Client: What is the target, and where is the site?

Consultant: It is a nucleotidyltransferase, or possibly one domain of it, from a Chloroflexota bacterium. The site spans helices, a strand and adjoining loops. All structures and binding changes discussed here are predictions, not measurements.

Client: The target sequence is: MTLARLRSRRDDILRIVTANGASNVRVFGSVARAGAGPESDVDLLVDLPSDCRGFDFFGVLDEMRENLRSILACEVDVLSIRGVTAEAQEVADRIRREAIPL

The starting nanobody, numbered sequentially rather than by an antibody scheme, is: QVQLVESGGGLVQPGGSLRLSCAASGFIGEIAAMGWYRQAPGKQRELVARFSSGGRTDYADSVKGRFTISGDNAKNTVYLQMNSLKPEDTAVYYCNAKFGFLSSRGPTYDYWGQGTQVTVSS

A model of the two together, with the target as the first chain:
Amino acid sequence: MTLARLRSRRDDILRIVTANGASNVRVFGSVARAGAGPESDVDLLVDLPSDCRGFDFFGVLDEMRENLRSILACEVDVLSIRGVTAEAQEVADRIRREAIPL
Amino acid sequence: QVQLVESGGGLVQPGGSLRLSCAASGFIGEIAAMGWYRQAPGKQRELVARFSSGGRTDYADSVKGRFTISGDNAKNTVYLQMNSLKPEDTAVYYCNAKFGFLSSRGPTYDYWGQGTQVTVSS
């Protein structure tokens, strides 16, 4: 999956994301870094409402991932940065810096 | 500091019922899964039931139809309703909780309760 091909599906992606209450869809990882090939995974960063917590938080992320895998026919990971441990903070900061709007 | 507060164990006759609860606090991130494992003397710890993202449940074959796990997201708590208890259900039951903070496919951290004894004897 390349960035251009992913963006050609923007309306379908936004429909799934907004139907799950998410917003601010951004791309990171190999697709964002112009190093993506035809088989590259899609890495998306979204914002979730503050009242989406616990089992709902990961449930919503999983639902978006499965629906997007179905329409994009590739592996998709959907992340939302919530309070992180000190060990994970560097990873979270890197993802935020790397992410670009869809 | 993460804390898991377990309750509901005890002594019961065969055919009886118990309800276990486990409440999580002091964690960073979000709860990805919570559940119960059990360990009888001389045996390995085994999964009993797990409640996870999207309301998914998993059960050991030996407890299907008798045990029900449920979650209370507002209280960060899971409950294990144990019906039709048998002597072979006798074990220490350990609460397990997995926390994450990026995605359900990302790294998680496991925490364990101290365990609660369930004894089923005539």

What does F101Q do in the binder's CDR3?

Consultant: F101 rests against target V84 and A88. The change is predicted to stabilize the complex and becomes the reference. Q101 keeps V84 and hydrogen bonds to the side chain and backbone of target T85, so an amide probably suits this polar loop edge. Binder S53 also gains backbone partners on the target.

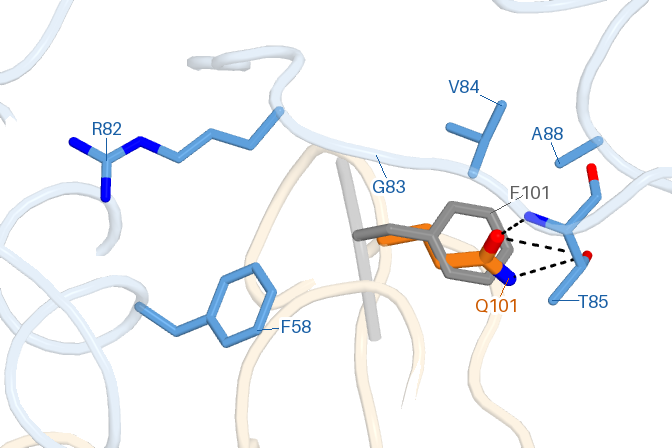
F101Q near target V84, T85 and A88, with the old side chain gray, the new one orange and the target blue. Throughout, dashed lines are the polar contacts of just the one model drawn; the text goes by what most predictions agree on, which may be fewer bonds.

Client: What about L102F+S104D?

Consultant: Binder L102 touches target L79, I81 and V84 and pairs backbones with S80, while binder S104 hydrogen bonds to target D62. Predicted stability is about unchanged, so the reference stays. F102 extends to target A88, V91 and A92, but D104 trades the hydrogen bond for a negative charge beside D62. A gain and a penalty may cancel.

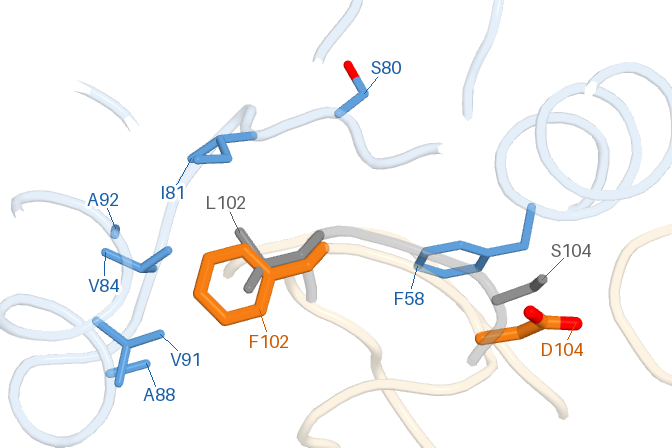
L102F+S104D with target F58, I81, V84, A88, V91 and A92.

Client: And R105Y?

Consultant: Binder R105 lies against target R65, despite their like charges. Replacing it is predicted to destabilize the complex. Y105 meets target F28, D43 and I95, hydrogen bonding to D43. These lie outside the site, suggesting a shifted pose rather than simple relief of repulsion.

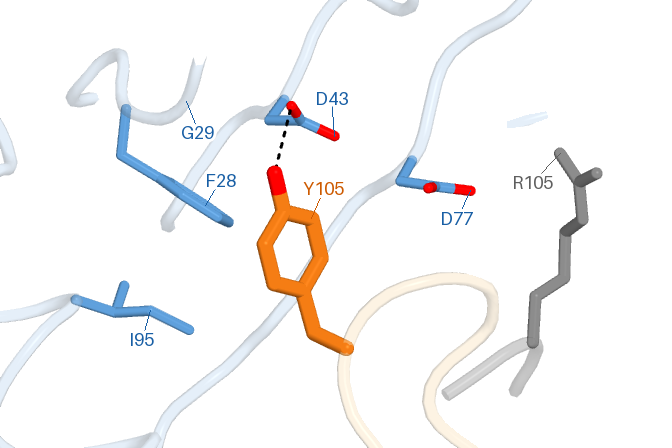
R105Y near target F28, D43 and I95, with the old binder laid onto the new pose.

Client: How does M34I in CDR1 fare?

Consultant: M34 contacts target F55. This variant is predicted to destabilize the complex greatly. I34 still reaches F55, but binder S53 loses its hydrogen bonds to the backbone of target F55, F58 and G59. A branched side chain may seat the ring less well than flexible methionine.

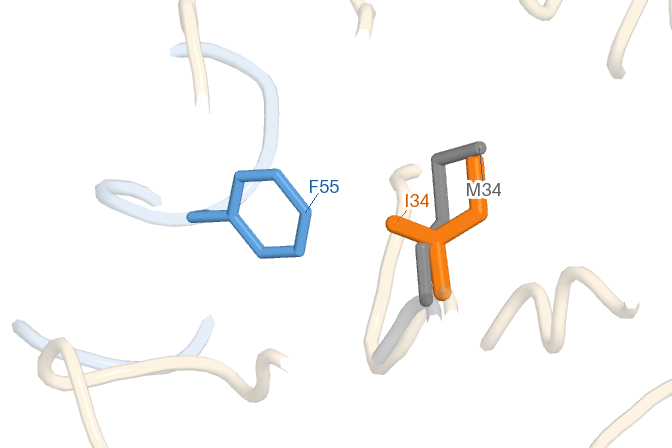
M34I beside target F55.

Client: What happens with A32I+L102F?

Consultant: Binder A32 touches target F58, and L102 lies on target L79, I81 and V84. Together the changes are predicted to stabilize the complex, and both carry forward. I32 stays on F58, while F102 again adds A88, V91 and A92. Fuller coverage of hydrophobic surface is the likely reason, though neither change is tested alone.

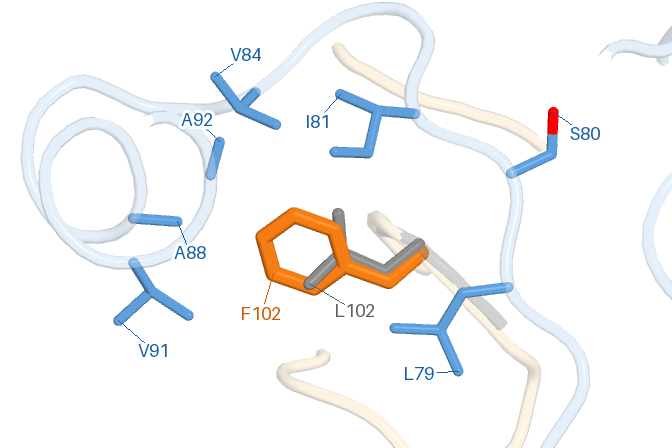
L102F among target L79, I81, V84, A88, V91 and A92.

Client: What about G29N+E30F?

Consultant: Binder G29 grazes target G83. Binder E30 contacts target R53, F57 and F58, hydrogen bonds to the G54 backbone and forms a salt bridge with R82. The prediction is strong destabilization. N29 bonds to the G83 backbone and F30 meets F57, F58 and L61, but the glutamate's polar links vanish, and binder I28 leaves target G83, V84 and T85. Either the lost charge or a reshaped loop could be responsible.

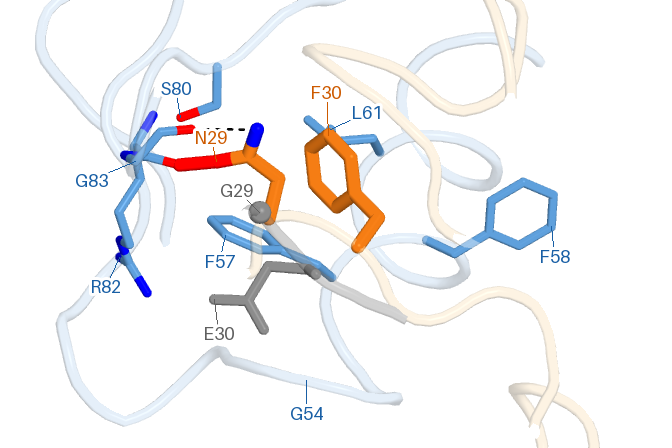
G29N+E30F near target F57, F58, L61, R82 and G83.

Client: And G29N+F102T?

Consultant: Binder G29 skims target G83, and F102 covers the hydrophobic patch from target L79 to A92. This pair is also predicted to destabilize the complex greatly. T102 keeps only L79, I81 and the S80 backbone pairing, N29 makes glancing contacts, and binder I28 again loses some of its hold. Threonine probably underfills the patch, but G29N appears in both variants and may share the blame.

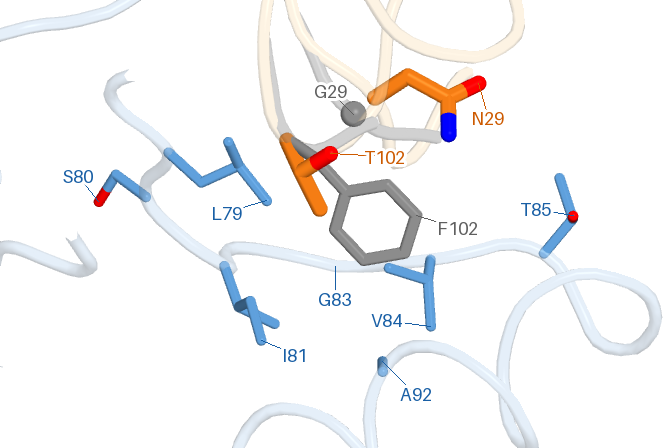
G29N+F102T with target L79, I81, G83, V84, T85 and A92.

Client: What does I31F+S53Y do?

Consultant: Binder I31 touches target G54 and F55. Binder S53, in CDR2, sits by target F55 and F58 and bonds to their backbone and that of G59. The pair is predicted to stabilize the complex and enters the reference. F31 keeps the same neighbors, while Y53 gives up the backbone bonds, leans on F58 and hydrogen bonds to target D62. Aromatic rings plausibly suit this phenylalanine-rich surface, but the credit cannot be divided.

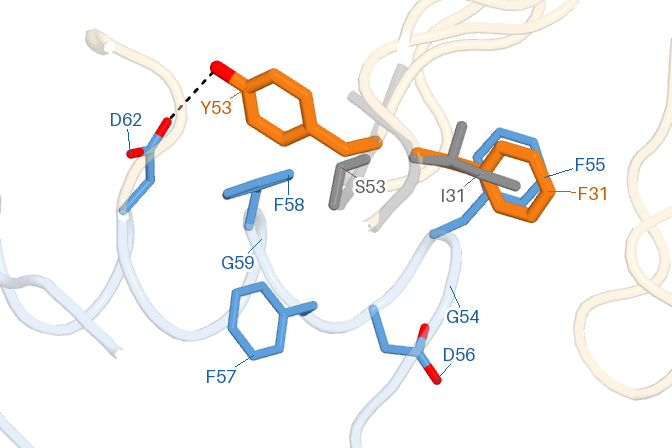
I31F+S53Y around target G54, F55, F58 and D62.

Client: How about Q101R?

Consultant: Binder Q101 touches target V84 and bonds to T85 through both side chain and backbone. A large destabilization is predicted. R101 keeps a hydrogen bond to T85 and reaches A88, but loses V84 and the backbone bond. Binder I28 and F102 also shed contacts, so arginine's length may disturb the fit along this loop.

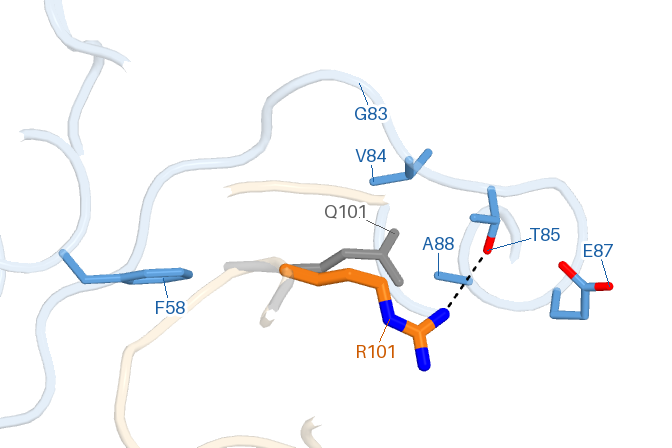
Q101R near target V84, T85, E87 and A88.

Client: And A33S?

Consultant: Binder A33 only brushes target F55. The complex is predicted to be about as stable as before, so alanine stays. S33 is equally marginal, and its hydroxyl finds no target partner.

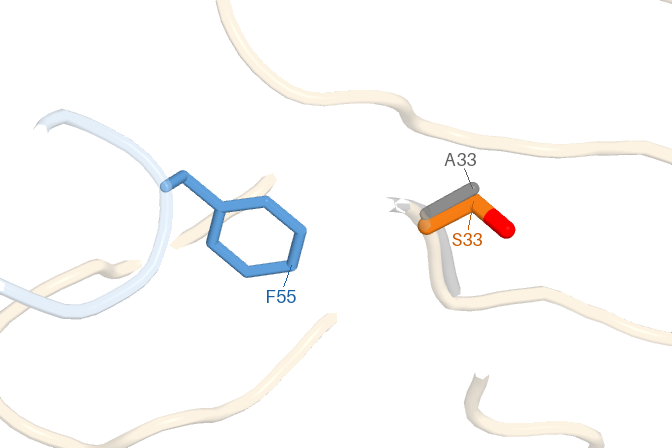
A33S near target F55.

Client: What about Y53E+F102R?

Consultant: Binder Y53 engages target F58 and D62, and F102 occupies the hydrophobic patch. These changes are predicted to destabilize the complex severely. No reliable arrangement emerges, so new contacts cannot be described. A glutamate near D62 and an arginine among nonpolar residues are both plausible causes.

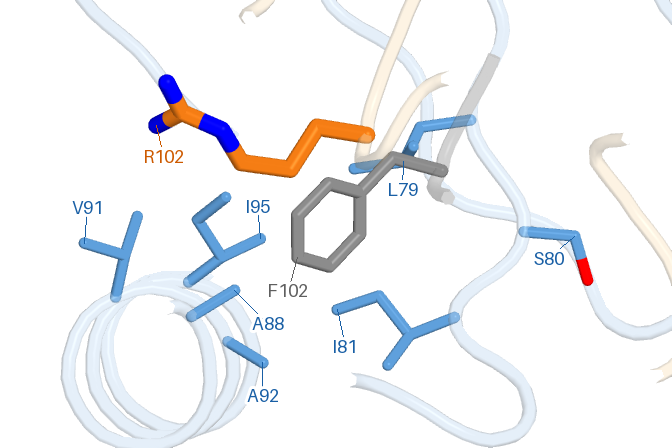
F102R with target L79, I81, A88, V91, A92 and I95.

Client: How does A33F+M34I compare?

Consultant: Binder A33 is at the fringe of target F55, and M34 lies against it. The variant is predicted to destabilize the complex. F33 still hardly reaches F55 and I34 keeps contact, while binder N73 loses its packing against target G54 and binder R105 leaves target R65. Given its earlier result alone, M34I is the likelier cause.

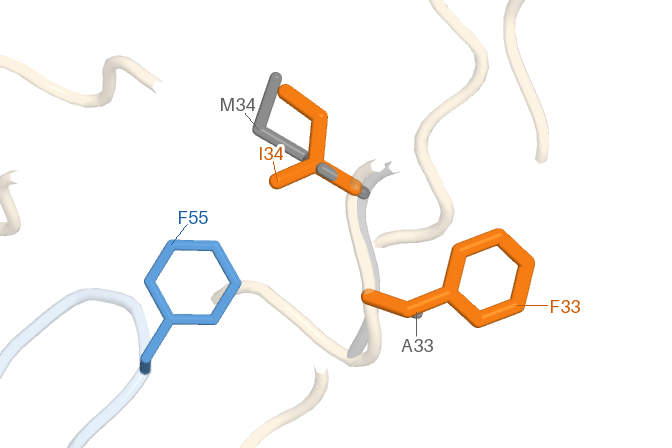
A33F+M34I beside target F55.

Client: What does S52N do?

Consultant: Binder S52 has only slight contact with target F55. Predicted stability is essentially level, and the reference keeps serine. N52 is just as peripheral, probably too distant for its amide to matter.

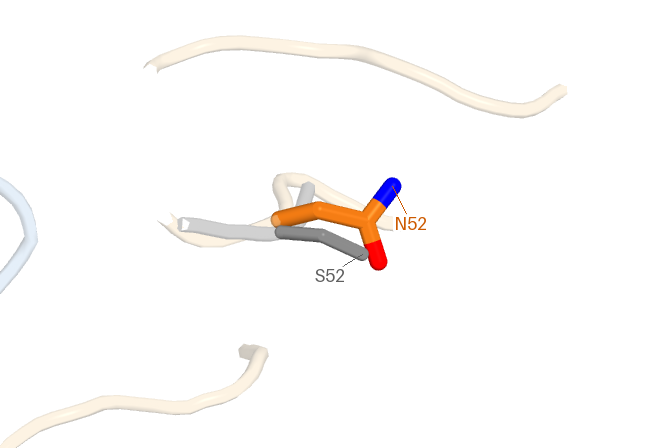
S52N, with no target residue close enough to be drawn.

Client: And Y109F?

Consultant: Y109, in the binder's CDR3, rests on target T85. Removing its hydroxyl is predicted to stabilize the complex, and the change is kept. F109 only grazes T85, and binder E30 loses contact with target R53, so the contacts do not explain the gain.

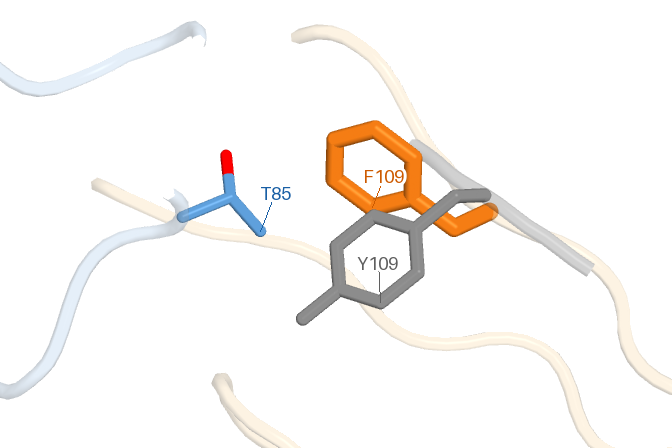
Y109F beside target T85.

Client: What about F102W?

Consultant: Binder F102 spans target L79, I81, V84, A88, V91 and A92. Tryptophan is predicted to destabilize the complex. It touches the same residues and keeps the S80 pairing, but binder I28 loses target T85 and binder N73 packs less against target F55. The larger ring may nudge the binder out of position.

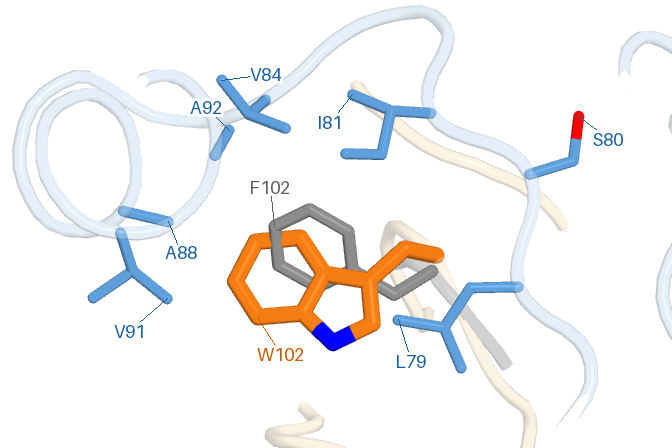
F102W among target L79, I81, V84, A88, V91 and A92.

Client: And I28T?

Consultant: Binder I28 lies along target G83, V84 and T85. The change is predicted to be roughly neutral and is not kept. T28 reaches the same residues, suggesting that a smaller branched side chain is enough.

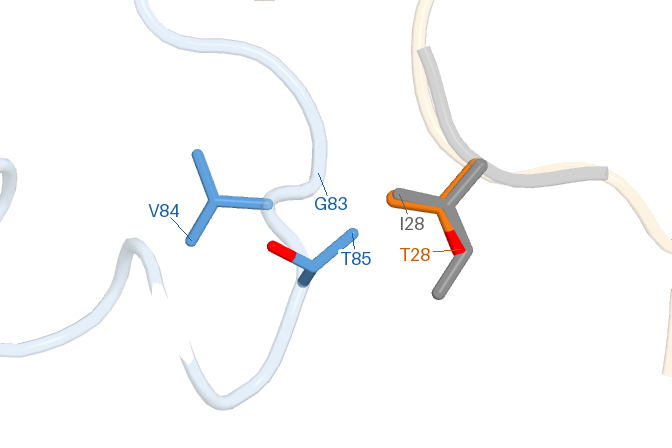
I28T along target G83, V84 and T85.

Client: Which design is best overall?

Consultant: It carries I31F+A32I+S53Y+F101Q+L102F+Y109F and is predicted to form a much more stable complex than the start, with a confidently modelled interface. Its sequence is: QVQLVESGGGLVQPGGSLRLSCAASGFIGEFIAMGWYRQAPGKQRELVARFSYGGRTDYADSVKGRFTISGDNAKNTVYLQMNSLKPEDTAVYYCNAKFGQFSSRGPTFDYWGQGTQVTVSS

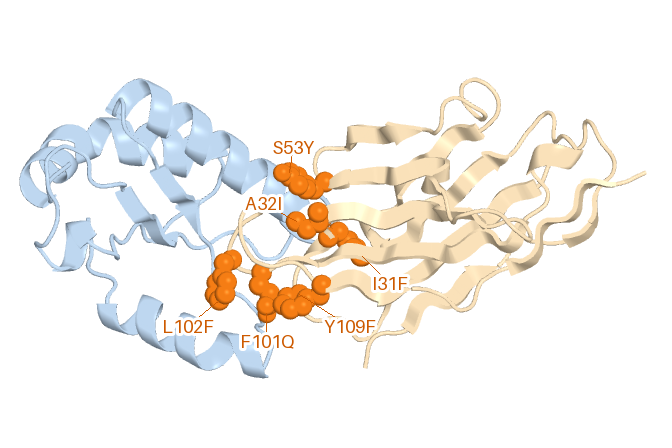
The final complex, with the target pale blue, the binder pale orange and side chains that differ from the start as orange spheres.

Client: What does this target want from a binder?

Consultant: The predictions favor covering two hydrophobic areas. Around target F55 and F58, they favor binder F31, I32, flexible M34 and Y53, supported by F51 and V78. On the patch from target L79 to A92, they favor phenylalanine at binder 102, its backbone paired with target S80. Tryptophan seems too large there, and threonine and arginine appear only in strongly destabilized pairs.

Polar partners border these areas. Binder Q101 bonds to target T85, binder E30 to target R82, binder Y53 and S104 to target D62, and binder N73 to target D56 and nearby backbone. Binder R105 pairs with target D77 and fares better than tyrosine. Phenylalanine is preferred to tyrosine at binder 109, for unclear reasons, while binder 28, 33 and 52 tolerate the modest swaps tried.

The predictions argue against isoleucine at binder 34 and arginine at 101. Less certainly, since these come from paired changes, they discourage replacing binder G29 or E30 and placing acidic side chains near target D62.